# Reshaping an antibody against a sulfite reductase subunit

The target is a dissimilatory sulfite reductase (desulfoviridin) alpha/beta subunit from Arthrobacter, or possibly one domain of it. The site combines its N-terminal strand with one face of a helix.

Target sequence: MIKRHSDVVLEVTAHDPDTIENDLNTAVEIAREHAVKESRHGILVTQHGFTRYTVAISRDVPFGQTLERRELPASPLAKTESGS

Starting antibody Fv: VH: DVQLQESGPSLVKPSQTLSLTCSVTGDSIARGAWSWIRKFPGNRLEYMGFVNPYDRTVYNPSLKSRISITRDTSKNQYYLDLNSVTTEDTATYYCANFLFEYWGQGTLVTVSA VL: DIVLTQSPATLSVTPGNSVSLSCRASQSVDDLLHWYQQKSHESPRLLIKYATERMSGIPSRFSGSGSGTDFTLSINSVETEDFGMYFCQQLASANRTFGGGTKLEIK

Modelled complex:
């Protein structure tokens, strides 16, 4: 399921791995169409959970590129994961 | 401006592969994703799938075992192959860009013995 | 799959009158819904993107409204060139399904 927050931000959620992959690929192509028209910035795919992603046009990504990032909640046992 | 045009056979026999070409002018298919859609007799539209700049595809689940969408950026063309067709695949086939701003004129493909 | 139900199936109208076409989704698609016009022997024409955004070159008598599951295409003062088929399409999933269409015809 793709949810559009703005022309530059899409949210993707699904309960099943095949659905999330297909919906995520679709959302990235929606964002790419918008990014190509503006020719300024690239696409940032952020994983917020196993079933939740955001796809955004980001000034931190060069035009023509797609960057993937994970922002899963840190567990109490996983402090070392925050060591950038 | 961007123009799309479908080409291929208008008659295909059952069990064969339906193969169509979409020729694109006015833009490069190397950028963005490109779609196939079909319209059955009785005005029902069905999205078939797309191919993206990295040759990744997403297909309609009802077609996933029979469909292939590919592209040739050197010819600025992308393609539809639909295997094992039946008379239920008789439809007008359209190519379109990913957000459906530009459509080809459509080509009627009849599947009959 | 997300099912889109368009109603009525056929709508007869005298030119000059206004009409509303309905599209209902089986689950929320937020504003990820497009409206198309298709006249006989023509390709579909995108009228409205994202539920409410009229495409460049589309007359202002066309407007879209709604979000979530209930959507409406309105045509104020129908003109003779408006007769034909109207489809909605959802883009909230990879299988970007269409509604069954509404035929707009002269009364």
């Amino acid at each position: 399921m793709i949810k559009r927050h703005s022309d530059v931000v899409l949210e993707v959620t699904a309960h099943d791995p095949d659905t999330i992959e297909n919906d995520l690929n679709t959302a990235v192509e929606i964002a790419r169409e918008h990014a190509v028209k503006e020719s300024r910035h690239g696409i940032l795919v952020t994983q917020h959970g196993f079933t939740r992603y955001t796809v955004a046009i980001s000034r931190d990504v060069p035009f023509g590129q797609t960057l993937e990032r994970r922002e899963l909640p840190a567990s109490p046992l996983a402090k070392t994961e925050s060591g950038s | 401006d961007v123009q799309l045009q479908e080409s291929g056979p208008s008659l295909v026999k059952p069990s064969q592969t339906l193969s169509l070409t979409c020729s694109v002018t006015g833009d490069s298919i190397a950028r963005g994703a490109w779609s196939w859609i079909r319209k059955f007799p009785g005005n029902r539209l069905e999205y078939m799938g797309f191919v993206n700049p990295y040759d990744r595809t997403v297909y309609n689940p009802s077609l996933k075992s029979r469909i292939s969408i590919t592209r040739d950026t050197s010819k600025n063309q992308y393609y539809l192959d639909l295997n094992s067709v039946t008379t239920e695949d008789t439809a007008t086939y359209y190519c379109a860009n990913f957000l459906f701003e530009y459509w080809g004129q459509g080509t009627l493909v009849t599947v009959s013995a | 799959d997300i099912v889109l139900t368009q109603s009525p199936a056929t709508l007869s109208v005298t030119p000059g009158n206004s009409v509303s076409l309905s599209c209902r989704a089986s689950q929320s698609v937020d504003d990820l819904l497009h409206w198309y016009q298709q006249k006989s022997h023509e390709s579909p024409r995108l009228l409205i993107k994202y539920a409410t955004e009229r495409m460049s070159g589309i007359p202002s008598r066309f407007s879209g409204s709604g979000s979530g599951t209930d959507f409406t295409l309105s045509i104020n003062s129908v003109e003779t060139e408006d007769f034909g088929m109207y489809f909605c399409q959802q883009l909230a999933s990879a299988n970007r399904t269409f509604g069954g269409g509404t035929k707009l015809e002269i009364k």

The target's strand presents M1, I2, K3 and R4, while its helix offers a charge-rich surface from N22 to K37. Binder residues are marked HC (heavy chain) or LC (light chain), and numbering is sequential along each chain. Every structure and binding outcome here is computed rather than measured.

## 1. HC L99K and LC S93N

HC L99 rests against target E33, and LC S93 grazes target I2 and D23. Is HC L99K with LC S93N likely to strengthen binding?

Result: No, it is predicted to weaken it greatly. No reliable pose emerges, so the starting design remains the incumbent, the best so far. The lysine might be repelled by target K37, but either replacement could be responsible.

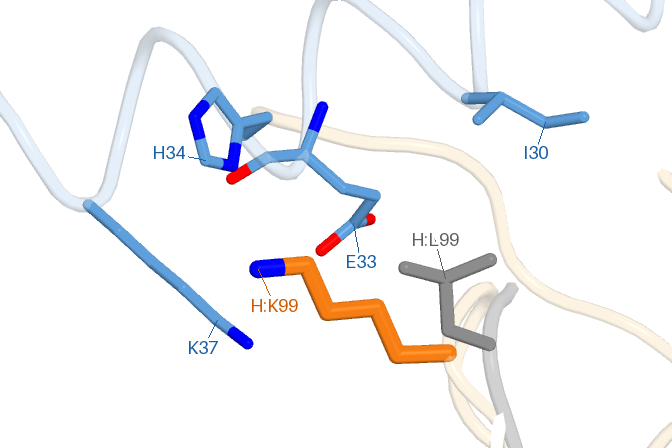
HC L99K is overlaid on the earlier pose, with the old side chain gray, the new one orange, and target I30, E33, H34 and K37 blue. Here and below, any dashes link polar atoms that lie close in one sampled model; some don't hold up in repeat predictions, and the text doesn't count them.

## 2. HC N52D and LC L32V

HC N52 hydrogen-bonds to target E29, while LC L32 lies against target I2, K3 and R4. Is the HC N52D, LC L32V mutant an improvement over the incumbent?

Result: No, it is a large predicted step backward, with no dependable pose. Aspartate would put a negative charge beside a glutamate, and the shorter valine may cover the strand poorly.

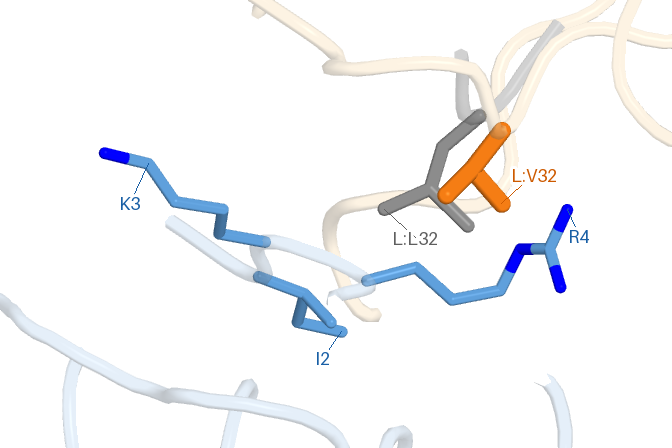
LC L32V is overlaid on the earlier pose beside target I2, K3 and R4.

## 3. HC P53I and LC D30N

HC P53 contacts target R32, and LC D30 contacts target K3. Is the HC P53I, LC D30N mutant expected to bind worse?

Result: No, it is predicted to bind better and becomes the incumbent. Both contacts persist, and LC N30 adds a hydrogen bond to the backbone of target R4. An amide can donate a hydrogen bond where a carboxylate cannot, which may help, although the pair shares the credit.

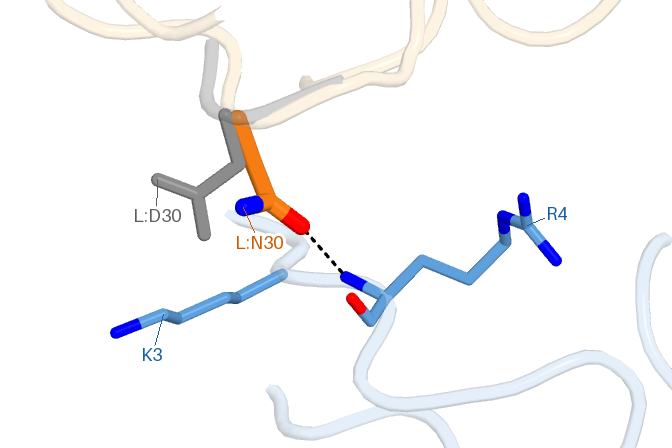
LC D30N is shown with target K3 and R4.

## 4. HC F50N and LC Q27W

HC F50 covers target T26 and E29, and LC Q27 meets target M1. Would HC F50N with LC Q27W hurt how this binder sticks?

Result: Yes, it is predicted to hurt. Neither new residue holds a lasting contact, and packing elsewhere against target M1, K3 and N22 disappears. New hydrogen bonds, from LC N30 to the target I2 backbone and from LC R96 to target T26, apparently cannot make up for the lost packing.

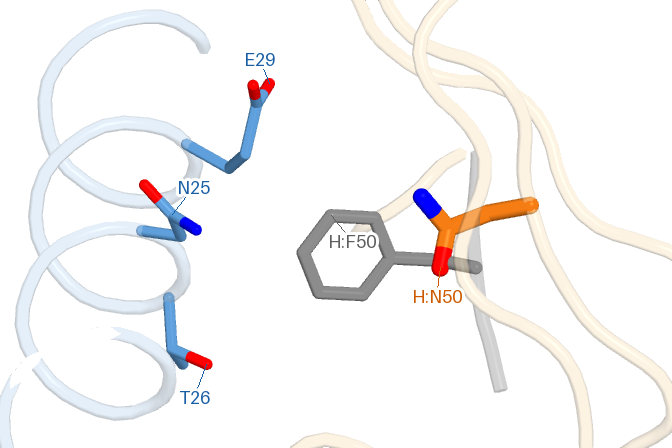
HC F50N is shown with target N25, T26 and E29.

## 5. HC V58Y and LC A94L

HC V58 and LC A94 both touch target N22, and the alanine's backbone hydrogen-bonds to target D23. If we introduce HC V58Y and LC A94L, should we expect the binder to improve?

Result: No, expect a decline. The pose shifts: LC L94 meets target N25 and T26, its backbone bonding to the latter, while HC Y58 finds no stable partner. Other contacts form, but HC F50 and HC F98 both lose target T26. The added bulk may push the binder out of position.

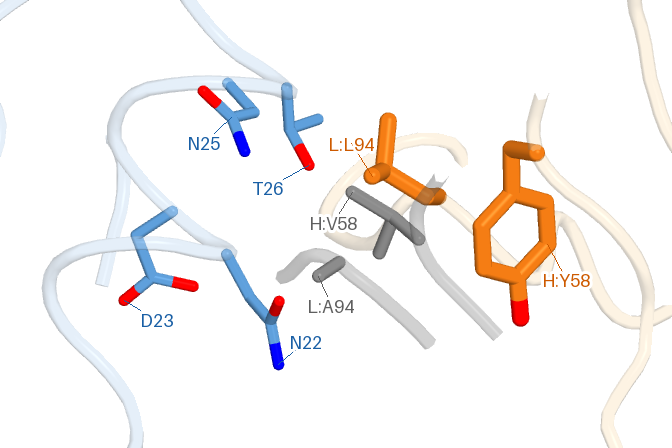
LC A94L and HC V58Y are shown with target N22, D23, N25 and T26.

## 6. HC F98N and LC Y50Q

HC F98 spans target T26, E29, I30 and E33, and LC Y50 leans on target R4. Is HC F98N with LC Y50Q expected to be affinity-enhancing or affinity-reducing?

Result: It is expected to be strongly reducing, and the complex has no convincing pose. Small amides probably cannot replace the broad surfaces of two aromatic rings.

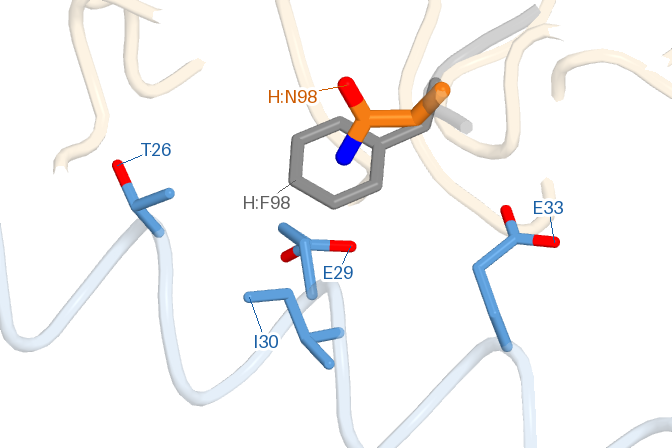
HC F98N is overlaid on the earlier pose beside target T26, E29, I30 and E33.

## 7. HC I53V and LC N30D

HC I53 touches target R32, while LC N30 touches target K3 and bonds to the target R4 backbone. Is HC I53V with LC N30D likely to strengthen binding?

Result: No, the prediction is that it weakens it. Both positions keep their packing, but the hydrogen bond goes. This fits a useful role for the amide, although HC position 53 again changes alongside it.

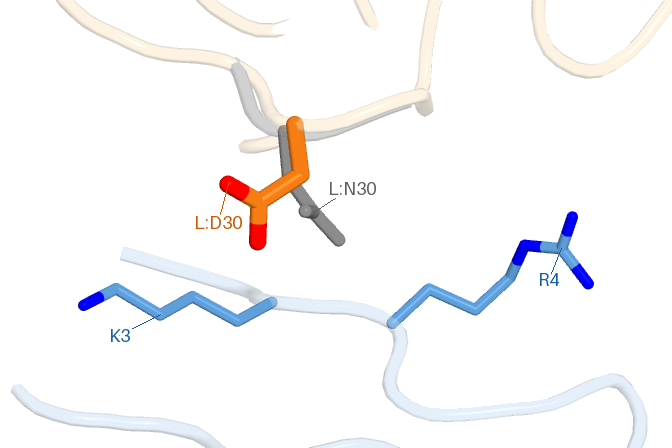
LC N30D is shown with target K3 and R4.

## 8. HC A33Y and LC L32V

HC A33 sits against target E29, and LC L32 against target I2, K3 and R4. Is the HC A33Y, LC L32V mutant an improvement over the incumbent?

Result: No, it is predicted to be a big step backward, without a trustworthy pose. Tyrosine may crowd the helix. LC L32V, shared with mutant 2, is also suspect, but neither mutant isolates it.

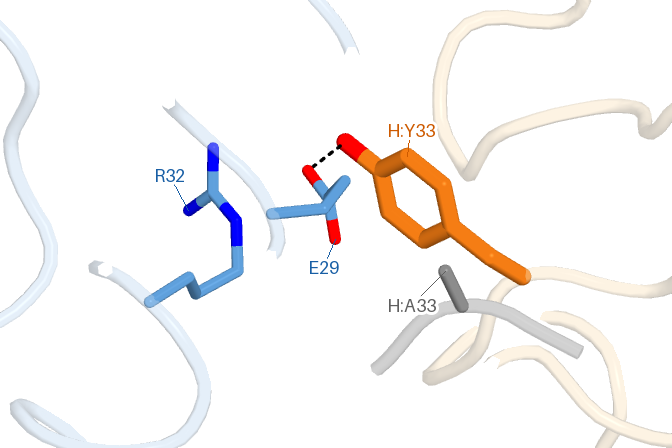
HC A33Y is shown with target E29 and R32.

## 9. HC R31Y and HC I53P

HC R31 only brushes target R32 and V36, while HC I53 rests on target R32. Is the HC R31Y, HC I53P mutant expected to bind worse?

Result: No, its predicted binding is better, making it the incumbent. HC Y31 brushes the same residues, and the restored HC P53 just grazes target E29 and R32, so contacts do not explain the gain. Removing a positive charge near target R32, or stiffening the loop, might contribute.

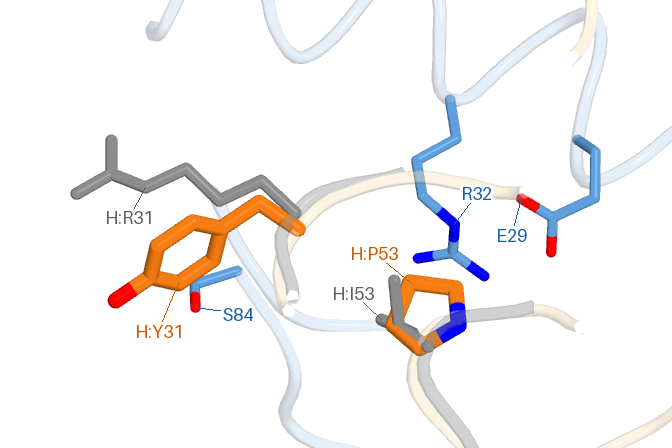
HC I53P and HC R31Y are shown with target E29, R32 and S84.

## 10. HC F98W and LC A92P

HC F98 lies across target T26, E29, I30 and E33, and LC A92 bonds backbone to backbone with target I2. Would HC F98W with LC A92P hurt how this binder sticks?

Result: Yes, it is predicted to hurt badly, leaving the pose uncertain. Proline lacks a backbone NH and constrains the chain, which could disrupt the bond to the strand. Tryptophan may also be too large.

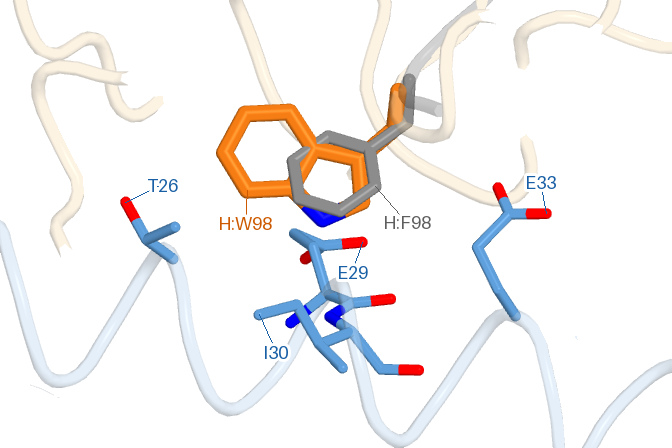
HC F98W is overlaid on the earlier pose beside target T26, E29, I30 and E33.

## 11. HC A33G

HC A33 touches target E29. If we introduce HC A33G alone, should we expect the binder to improve?

Result: No, expect a decline. The glycine backbone bonds to target E33, and new contacts reach target I2, F63 and G64. However, the alanine's packing is gone, HC F50 loses target T26, and HC V58 loses target N22. The methyl group probably helps seat the heavy chain on the helix.

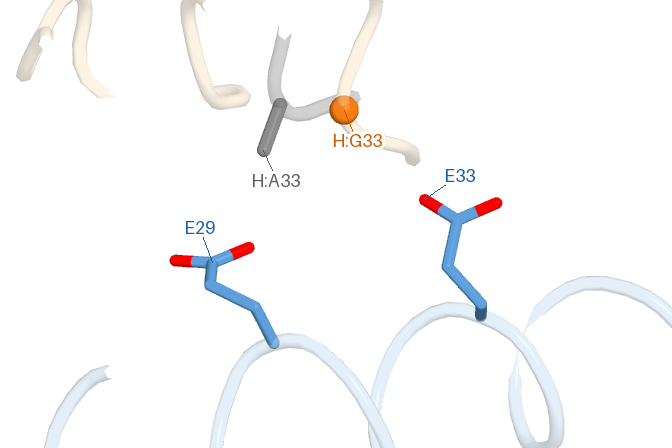
HC A33G is shown with target E29 and E33.

## 12. HC Y54T and LC Y50K

HC Y54 skims target R32 and G64, while LC Y50 lies against target R4. Is HC Y54T with LC Y50K expected to enhance or reduce affinity?

Result: It is expected to reduce it sharply, and no credible pose is found. A lysine beside target R4 could be repelled, though losing either ring may also matter.

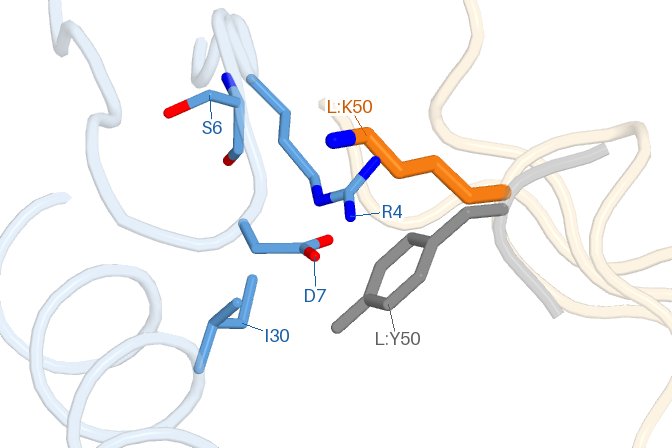
LC Y50K is overlaid on the earlier pose beside target R4, S6, D7 and I30.

## 13. HC L99N and LC Y50F

HC L99 contacts target E33, and LC Y50 contacts target R4. Is HC L99N with LC Y50F likely to strengthen binding?

Result: No, modelled binding is much weaker. HC N99 makes no persistent contact, LC F50 only grazes target R4 and I30, and HC E101 loses its salt bridge to target K37. The leucine may brace its loop against the helix, but the missing tyrosine hydroxyl could count too.

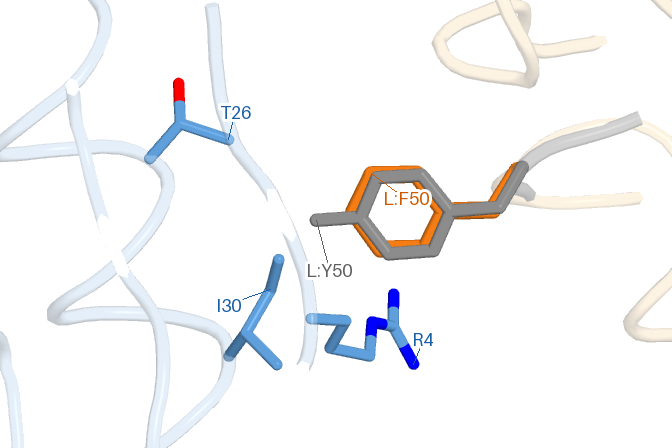
LC Y50F is shown with target R4, T26 and I30, with the earlier binder overlaid on the new pose.

## 14. HC Y31N and HC P53I

HC Y31 lightly touches target R32 and V36, as HC P53 does target E29 and R32. Is the HC Y31N, HC P53I mutant an improvement over the incumbent?

Result: No, it is a predicted step backward. HC I53 settles against target R32, while HC N31 only brushes target V36. Contacts again explain little, but together with mutant 9 this suggests a preference for the tyrosine and proline pair.

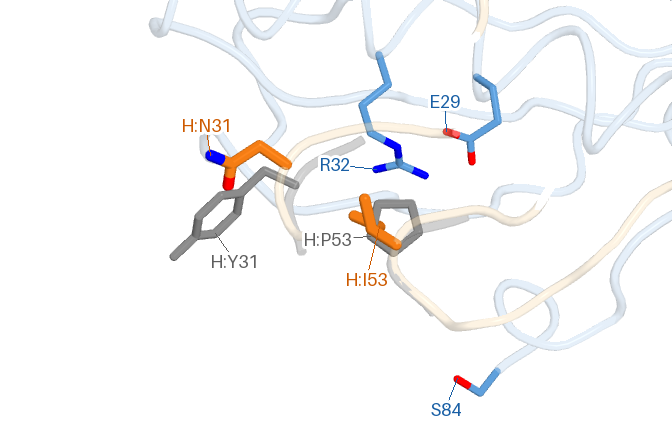
HC P53I and HC Y31N are shown with target E29, R32 and S84.

## 15. HC G32R

HC G32 has no consistent contact with the target. Is the HC G32R mutant expected to bind worse?

Result: No, it is predicted to bind better and becomes the incumbent. The new arginine forms a salt bridge with target E33 and lies against target V36. Its length and positive charge probably let it use an acidic patch that glycine cannot reach.

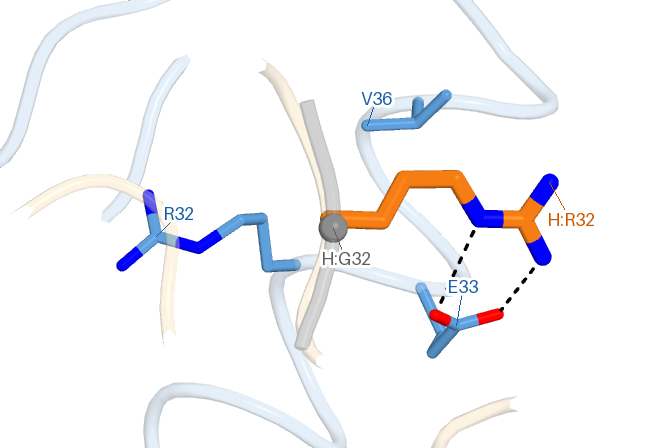
HC G32R is shown with target R32, E33 and V36.

## What this target wants

The best design is mutant 15, which differs from the start by HC R31Y, HC G32R and LC D30N. It is predicted to bind far better than the start, with a confidently modelled interface.

Final design: VH: DVQLQESGPSLVKPSQTLSLTCSVTGDSIAYRAWSWIRKFPGNRLEYMGFVNPYDRTVYNPSLKSRISITRDTSKNQYYLDLNSVTTEDTATYYCANFLFEYWGQGTLVTVSA VL: DIVLTQSPATLSVTPGNSVSLSCRASQSVNDLLHWYQQKSHESPRLLIKYATERMSGIPSRFSGSGSGTDFTLSINSVETEDFGMYFCQQLASANRTFGGGTKLEIK

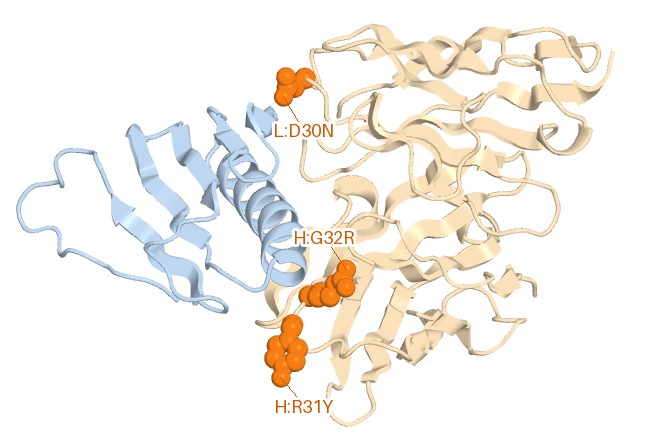
The final complex shows the target in pale blue and the binder in pale orange, with side chains changed from the start as orange spheres.

Along the helix, the predictions favor phenylalanines at HC 50 and HC 98, leucine at HC 99, and both a small HC A33 and a neutral HC N52 facing target E29. Complementary charges flank this packing, with HC R32 meeting target E33 and HC E101 meeting target K37. HC Y31 and HC P53 are favored together, as are compact HC V58 and LC A94 near target N22.

Along the strand, they favor LC L32 and LC Y50 for packing, LC A92 for its backbone bond, and an amide at LC 30, although its hydrogen bond to target R4 is not evident in the final model. Acidic LC D31 and LC E53 pair with target R4 but remain untested.

The predictions argue against trading packing residues for polar ones, placing like charges together, adding bulk near target N22, and putting glycine at HC 33 or proline at LC 92. Only HC A33G and HC G32R are tested alone, so the other preferences are inferred from paired replacements.